Q: The target is the hydrogenase maturation factor HypA from an unclassified Bacteroidota: MHELSIVTNILDTIEENAISHNATIVHEIELEVGELAGVEFDALEFAMEHAPKSELLKNVKFNILKVKPIAKCQICQFEFETSEYASDCPKCKSFKTEIIKGNELKIKSFKMD

The starting antibody Fv is: VH: QVQLVQSGAEVKKPGSSVKVSCKASGGNFRIFRISWVRQAPGQGLEWMGWILLLRGRTNYAQKFQGRVIITADESSNTAYMELNSLKSEDTAVYYCAKLARNHGEDIPVGGGNYLDIWGQGTMVTVSS VL: DIVLTQTPLSLPVSLGDQASISCRSSQSLLQYYGRNVLHWYLQKPGQSPKLLIYKISNRASGVPDRFSGSGSGTDFTLKISRVEAEDLGVYFCSQSPFGLPATFGAGTKLELK

Co-folded model of the target and the binder:
Amino acid sequence: MHELSIVTNILDTIEENAISHNATIVHEIELEVGELAGVEFDALEFAMEHAPKSELLKNVKFNILKVKPIAKCQICQFEFETSEYASDCPKCKSFKTEIIKGNELKIKSFKMD
Amino acid sequence: QVQLVQSGAEVKKPGSSVKVSCKASGGNFRIFRISWVRQAPGQGLEWMGWILLLRGRTNYAQKFQGRVIITADESSNTAYMELNSLKSEDTAVYYCAKLARNHGEDIPVGGGNYLDIWGQGTMVTVSS
Amino acid sequence: DIVLTQTPLSLPVSLGDQASISCRSSQSLLQYYGRNVLHWYLQKPGQSPKLLIYKISNRASGVPDRFSGSGSGTDFTLKISRVEAEDLGVYFCSQSPFGLPATFGAGTKLELK
């Protein structure tokens, strides 16, 4: 996934929302990005810093909330941290597990005037 | 209520160009994303490209790269699609359509765009 | 590029029948954006396409509740519980992810027997 393209879409979305609310400046953007979202965090931060920004966004501050992957066993309901989409339950050893967090890629919130 | 009204039908010769207009009413045209889609007779829908007016950014389908130019005029609330070097296979109805936008908080990035308002279509016939 | 395969291409029905239309995507968007979405459009004879269902299962304004959408991953279904005369036309599925070309299925023509 191309991180500059992601950042461009984020900035476009924020500016569209800000203009629709008659904002004159955006102060802060909070992103929620899962470790399983297919995004390299250092590349994302670099793209955020270097992407072209309009006057509305010229002083914007970015906050990235990293979301650790959490799976839930469908047999025993145990929730556990995982590094991959498919992993066995550490409690009951069942392969029937499901990712419940950590694949997010979203604009959590933004602050504007 | 947003509405999109397109220019009238055109008959063109091979090798020429056509420029179709799409005038928006209602809403805030400045922040619209306008997509262009065509449909050859008896065929399905084919995406050509879009424009985000706010940043003047365009995105073109690979098939049309180099032949299509999508522009917009904010003062007249009108988007344009120009297709150059016309061939008989370019005979089609050309539609403009507005992409819907997500608002608020917890906005997913990517994967959610749909065309909520469509123009009436413009028939372009390319014949010798 | 994403290819959307619709089946059937032609669906002859009697009024009052249940109808089911399938759309299969060549790849999942989950690994790119953390979710899959699919939209349905109806083009009645002589008209432009109109939005019917967005984001898998949400009915557009004015769409009767006899229309329902479902699916996940790469497999999506549009159902009509009781076909009425105004439902006749061509149904297209579509995906339009950021950073990738918009894609349409070939269409399914719903027509009277």
């Amino acid at each position: 996934m191309h991180e500059l393209s992601i950042v461009t879409n984020i900035l476009d979305t924020i500016e569209e929302n800000a203009i629709s609310h008659n904002a004159t400046i955006v102060h802060e953007i909070e992103l929620e990005v899962g470790e399983l979202a297919g995004v390299e965090f250092d590349a994302l931060e670099f793209a955020m810093e270097h992407a072209p920004k309009s006057e509305l966004l010229k002083n914007v501050k970015f906050n990235i909330l990293k979301v650790k992957p959490i799976a839930k066993c469908q047999i025993c309901q145990f929730e556990f941290e995982t590094s991959e989409y498919a992993s066995d339950c550490p409690k009951c050893k069942s392969f029937k597990t499901e990712i419940i967090k950590g694949n997010e890629l979203k604009i959590k919130s933004f602050k504007m005037d | 209520q947003v509405q999109l009204v397109q220019s009238g039908a055109e008959v063109k010769k091979p090798g020429s160009s056509v420029k179709v207009s799409c005038k928006a009413s209602g809403g805030n045209f400045r922040i619209f994303r306008i997509s262009w889609v065509r449909q050859a007779p008896g065929q399905g829908l084919e995406w050509m490209g879009w424009i985000l007016l706010l940043r003047g950014r365009t995105n073109y389908a690979q098939k049309f790269q180099g032949r299509v130019i999508i522009t917009a005029d904010e003062s007249s609330n009108t988007a344009y699609m120009e297709l150059n070097s016309l061939k008989s296979e370019d005979t089609a109805v050309y539609y403009c359509a507005k992409l819907a936008r997500n608002h608020g908080e917890d906005i997913p990035v990517g994967g959610g765009n749909y065309l909520d308002i469509w123009g009436q279509g413009t028939m372009v016939t390319v014949s010798s | 590029d994403i290819v959307l395969t619709q089946t059937p291409l032609s669906l002859p029905v009697s009024l009052g029948d249940q109808a089911s239309i399938s759309c299969r995507s060549s790849q999942s968007l989950l690994q790119y954006y953390g979710r899959n979405v699919l939209h349905w459009y109806l083009q009645k004879p002589g008209q432009s396409p109109k939005l019917l269902i967005y984001k898998i299962s949400n009915r557009a304004s004015g769409v009767p509740d006899r229309f329902s959408g479902s699916g996940s991953g790469t497999d999506f279904t549009l159902k009509i519980s009781r076909v009425e005369a105004e439902d006749l036309g061509v149904y297209f599925c579509s995906q339009s992810p950021f950073g990738l070309p918009a894609t349409f299925g070939a269409g399914t023509k719903l027509e009277l027997k």

Where do they meet?

A: Heavy CDR-H1 and CDR-H2 face a target helix carrying the acidic D12, E15 and E16, while CDR-H3 pairs backbone to backbone with the target strand at L105 to K108. Numbering is sequential along each chain. All structures and effects on binding here are computed, not measured. Each mutant is compared with the template, the best design so far.

Q: Heavy E105 grazes the target strand, and heavy I107 packs on target T13 and bonds to the backbone of target I107. What does heavy E105I+I107W do?

A: Predicted affinity decreases, and no reliable pose emerges. Tryptophan may be too bulky between helix and strand, though either substitution could be responsible.

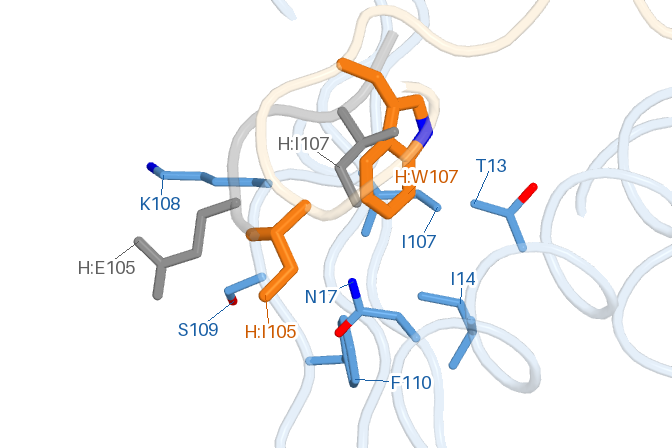
Heavy E105I+I107W near target T13, I107 and K108, with old side chains gray, new ones orange and target residues blue. In every panel, a dashed line is a polar contact in that particular model; the description keeps to bonds found in a majority of the models.

Q: Heavy R57 touches target T8 and forms a salt bridge with target D12; heavy P108 brushes target L105 and K106. What about heavy R57K+P108Y?

A: It ranks lower and is dropped. The pose is too uncertain to show why.

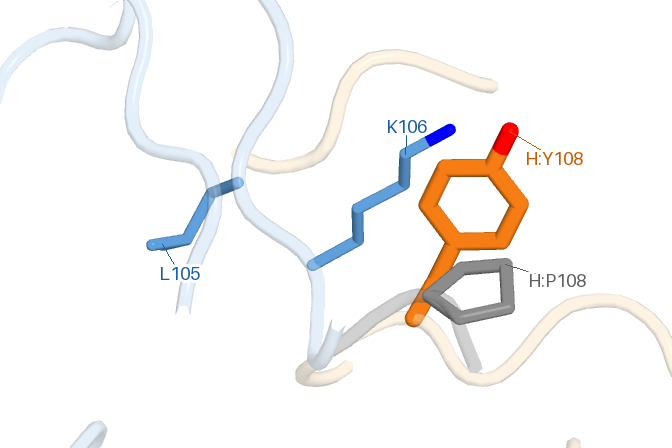
Heavy P108Y beside target L105 and K106.

Q: Heavy R101 only just reaches target E16, and light G34 hardly meets target N103. How does heavy R101F + light G34N fare?

A: Predicted binding is much stronger, and this becomes the template. Heavy F101 packs on target E16 and N17, while light N34 makes no lasting contact. Heavy G110 also gains a backbone hydrogen bond to target N9, and light Y33 reaches target L105. The ring plausibly covers the helix better than a loosely engaged arginine, but neither substitution is tested alone.

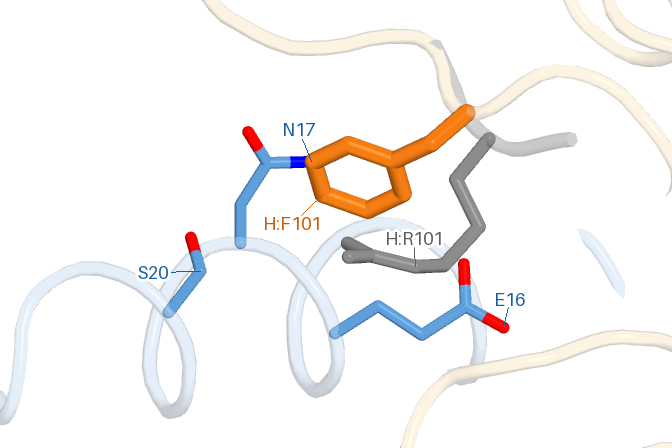
Heavy R101F with target E16, N17 and S20.

Q: Heavy D106 pairs with the target strand and forms salt bridges with target K106 and K108, though it lies near target E32. Light Y33 rests on target L105. And heavy D106W + light Y33Q?

A: The pair is predicted to be very harmful, leaving no trustworthy pose. Losing the acid between two lysines is a likely cost, and glutamine may also suit the leucine poorly.

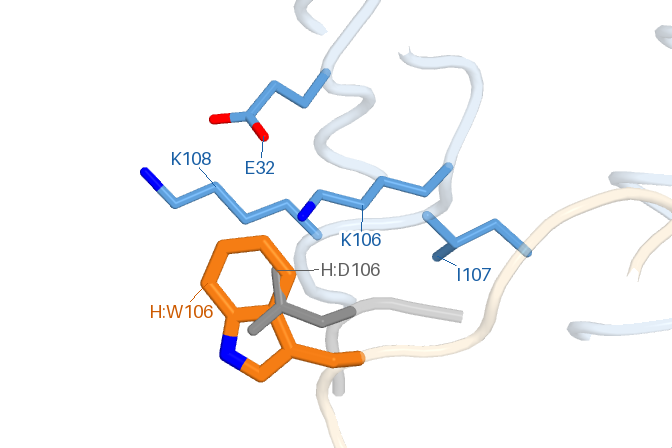
Heavy D106W among target E32, K106 and K108.

Q: Heavy R57 bridges to target D12. Heavy V109 packs on target N9, I10, L105 and K106 and bonds to that leucine's backbone. What happens with heavy R57K+V109A?

A: Predicted affinity decreases sharply, with no dependable pose. Alanine probably underfills the space between helix and strand, but both mutants containing heavy R57K rank lower, so lysine is also suspect.

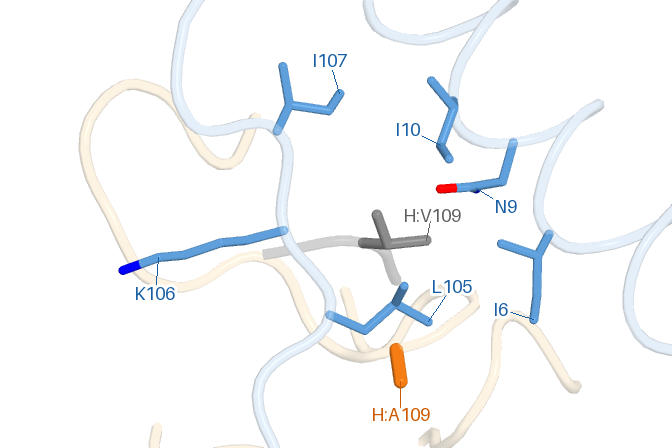
Heavy V109A, laid onto the earlier pose, with target N9, I10 and L105.

Q: Heavy R33 forms a salt bridge with target E16, and heavy I107 lies on target T13 while pairing with the strand. What of heavy R33F+I107Q?

A: It ranks far lower, and its placement is uncertain. A polar glutamine may fit poorly near target I107 and F110, although the new phenylalanine could contribute.

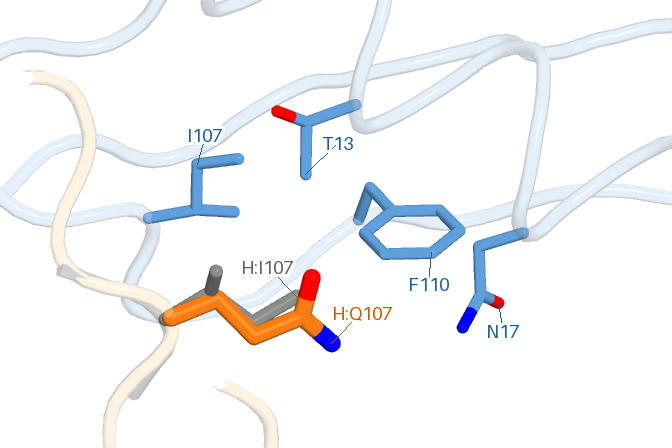
Heavy I107Q near target T13, I107 and F110.

Q: Heavy P108 makes only glancing contact with target L105 and K106. What does heavy P108A do alone?

A: Predicted binding is much weaker, and no clear pose remains. The old contacts don't explain this. Perhaps alanine gives up proline's hold on the loop's shape without offering packing in return.

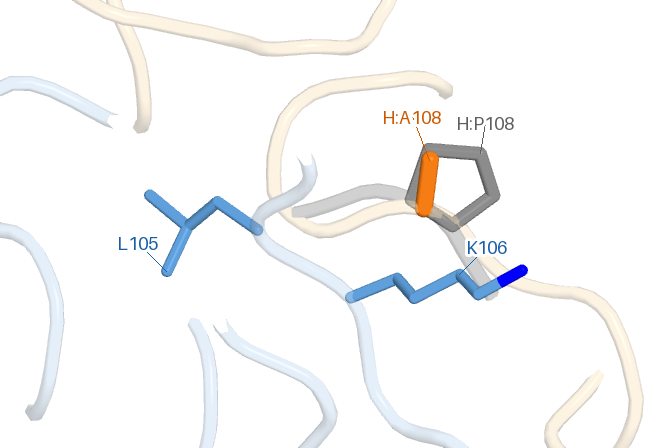
Heavy P108A next to target L105 and K106.

Q: Heavy L54 packs on target E15, E16 and I19, and heavy V109 sits between the target's helix and strand. How about heavy L54T+V109I?

A: It is predicted to be harmless but no improvement, so the template stays. Heavy T54 loses target E16, while heavy I109 keeps valine's contacts and adds target I107. There seems to be room for a slightly larger branched side chain.

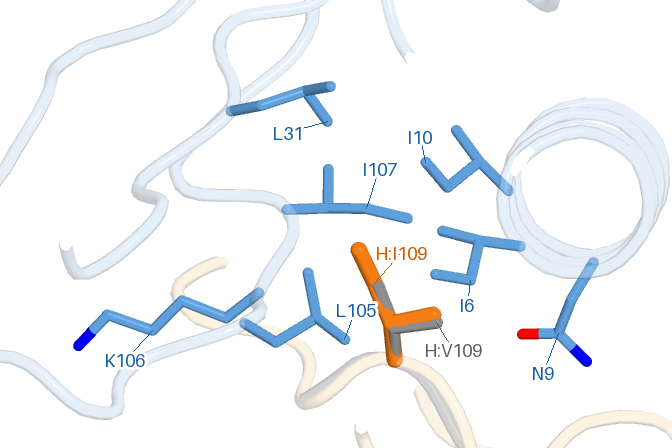
Heavy V109I with target I10, L105 and I107.

Q: Heavy L52 lies against target D12 and E16. What is the effect of heavy L52R?

A: Predicted affinity increases, and the substitution is carried forward. The arginine forms salt bridges with target D12, E15 and E16, and hydrogen-bonds to the aspartate's backbone. A long, positive side chain likely complements this acidic cluster as leucine cannot. Elsewhere, heavy I107 now packs on target I107, and light Y32 on target A37 and G38.

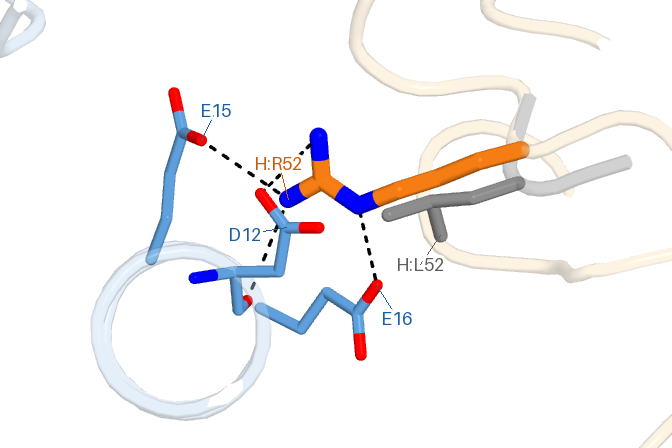
Heavy L52R facing target D12, E15 and E16.

Q: Light L30 skims target Y85. What does light L30S do?

A: The rank barely moves, and leucine stays. Serine's position gains a backbone hydrogen bond with target Y85, while light Y32 leaves target A37 and G38. The two effects may cancel.

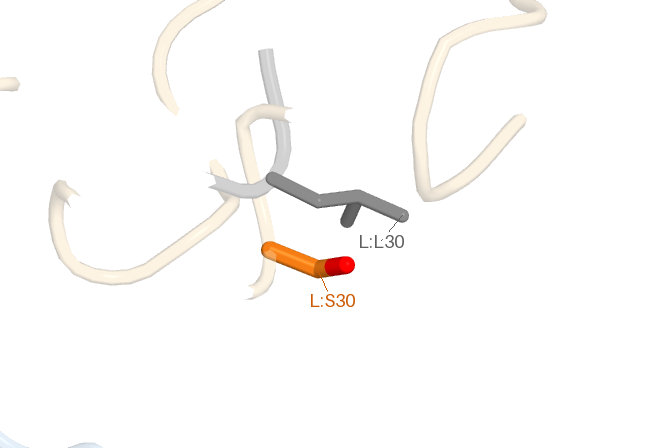
Light L30S, with no target residue close enough to draw.

Q: Heavy I31 packs on target E16 and I19. And heavy I31V?

A: Predicted binding is about the same, so the template holds. Valine keeps both contacts and adds target S20, while light Y32 loses target A37. Either branched hydrophobic residue appears sufficient here.

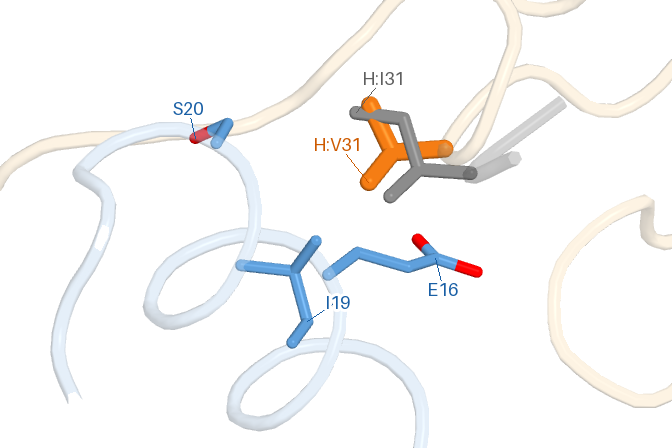
Heavy I31V against target E16, I19 and S20.

Q: Heavy P108 brushes the target strand, and light Y32 covers target A37 and G38. What about heavy P108Y + light Y32L?

A: It ranks level with the template and is not kept. The pose shifts: heavy Y108 packs on target H2, I6 and L105 and hydrogen-bonds to the histidine. Light L32 has no steady partner, and heavy D106 loses its salt bridge to target K106. Tyrosine's added surface may offset these losses, so proline is not the only workable residue.

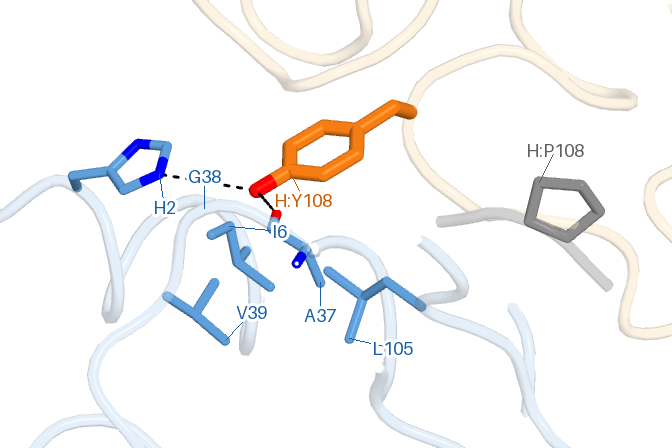
Heavy P108Y with target H2, I6 and L105, the old binder laid onto the new pose.

Q: Heavy R30 just touches target I19, and heavy R33 bridges to target E16. How does heavy R30N+R33E do?

A: It is predicted to be harmful and is discarded. Heavy N30 makes no stable contact, heavy E33 puts a negative charge beside target E16, and heavy R52 trades target D12 for a hydrogen bond to target T13. Repulsion is a plausible cause, though it is not isolated.

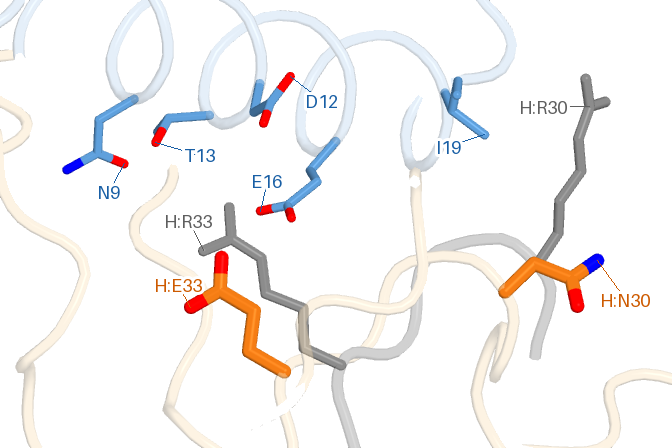
Heavy R30N+R33E near target D12, E16 and I19.

Q: Heavy H103 grazes target N17, and light Y33 packs on target L105. What comes of heavy H103S + light Y33I?

A: Predicted affinity is essentially unchanged, and neither is adopted. Serine is as marginal as histidine. Light I33 packs on target I6, A37 and L105, but light Y32 loses its hold on target A37 and G38, so the neighbours may simply trade hydrophobic contact.

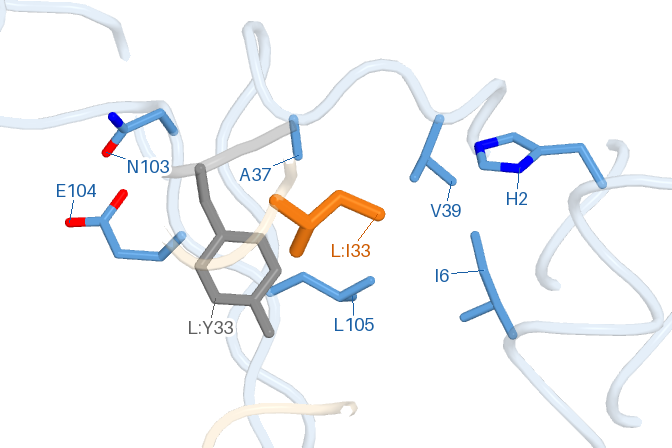
Light Y33I among target I6, A37 and L105.

Q: Heavy E105 scarcely meets target I107 and K108. What about heavy E105Q?

A: It is predicted to be harmless, with no gain, and the template stands. Glutamine makes the same faint contacts, suggesting the charge contributes little.

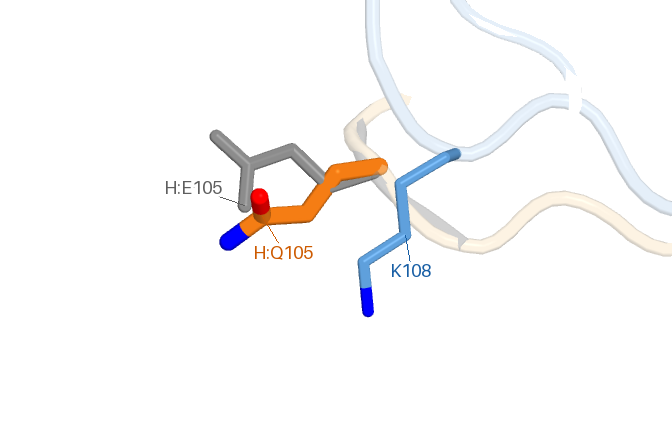
Heavy E105Q beside target K108.

Q: Heavy R33 has its salt bridge to target E16, and heavy E105 its faint contact with the strand. And heavy R33T+E105P?

A: This ranks higher and becomes the template. Heavy P105 packs on target S109, while heavy T33 has no steady contact. Heavy R52 gives up its salt bridges to target D12 and E15, keeps target E16 and hydrogen-bonds to target T13. Proline may steady the loop, and heavy R52 may make the second arginine dispensable, but the credit cannot be divided.

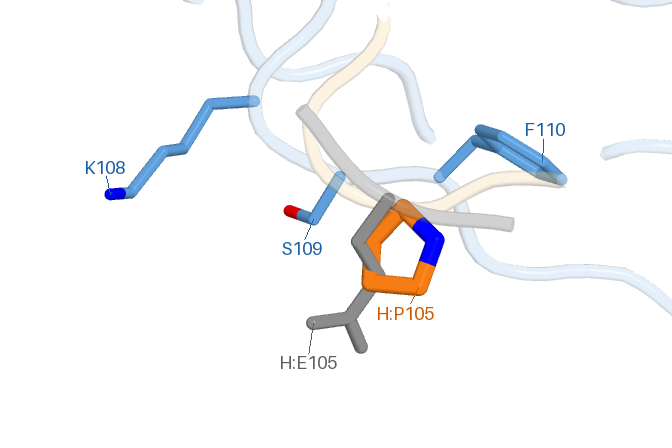
Heavy E105P with target K108, S109 and F110.

Q: Heavy R30 packs on target I19, and heavy R55 forms salt bridges with target D12 and E15. What does heavy R30H+R55L do?

A: Predicted binding is far weaker, so it is set aside. Heavy H30 loses contact, heavy L55 lands away from the acids on target P52, K53 and S54, and heavy R52 loses target T13 and E16. Removing a charged anchor probably unsettles the fit, though the histidine may share the blame.

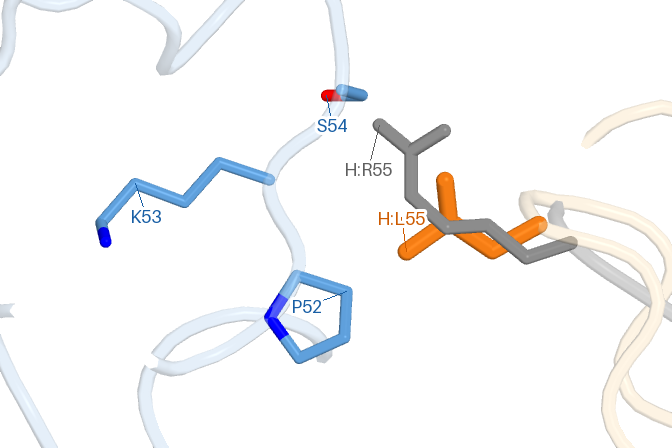
Heavy R55L with target P52, K53 and S54, the old binder laid onto the new pose.

Q: Which design is best overall?

A: It carries heavy R33T+L52R+R101F+E105P + light G34N and ranks far above the start, with a confidently predicted interface. Its sequence is: VH: QVQLVQSGAEVKKPGSSVKVSCKASGGNFRIFTISWVRQAPGQGLEWMGWIRLLRGRTNYAQKFQGRVIITADESSNTAYMELNSLKSEDTAVYYCAKLAFNHGPDIPVGGGNYLDIWGQGTMVTVSS VL: DIVLTQTPLSLPVSLGDQASISCRSSQSLLQYYNRNVLHWYLQKPGQSPKLLIYKISNRASGVPDRFSGSGSGTDFTLKISRVEAEDLGVYFCSQSPFGLPATFGAGTKLELK

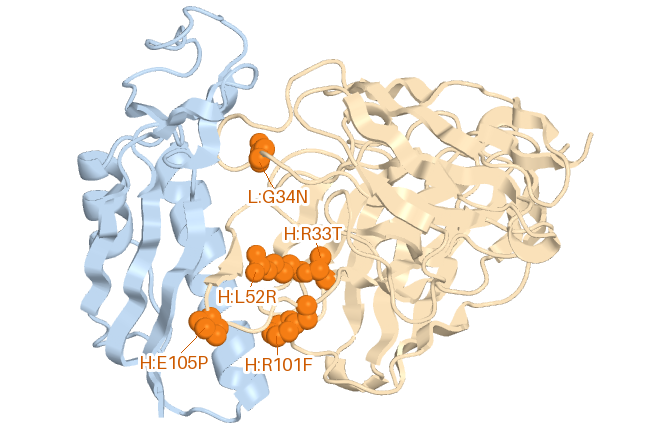
The final complex, target pale blue and binder pale orange, with side chains that differ from the start as orange spheres.

Q: What does this target want from a binder?

A: The predictions favor arginines at heavy 52, 55 and 57 facing target D12, E15 and E16, with a branched hydrophobic residue at heavy 31 and phenylalanine at heavy 101 covering the helix. They favor CDR-H3 paired with the target strand: aspartate at heavy 106 for target K106 and K108, isoleucine at heavy 107, valine or isoleucine at heavy 109, and proline at heavy 105 and 108, although tyrosine at heavy 108 is tolerated alongside light Y32L. Light 33 suits a hydrophobic side chain over target L105.

The clearest thing to avoid is alanine at heavy 108. On the less certain evidence of paired substitutions, the predictions also disfavor an acid at heavy 33, replacing heavy R55, R57 or D106, a bulky or polar residue at heavy 107, and shrinking heavy V109.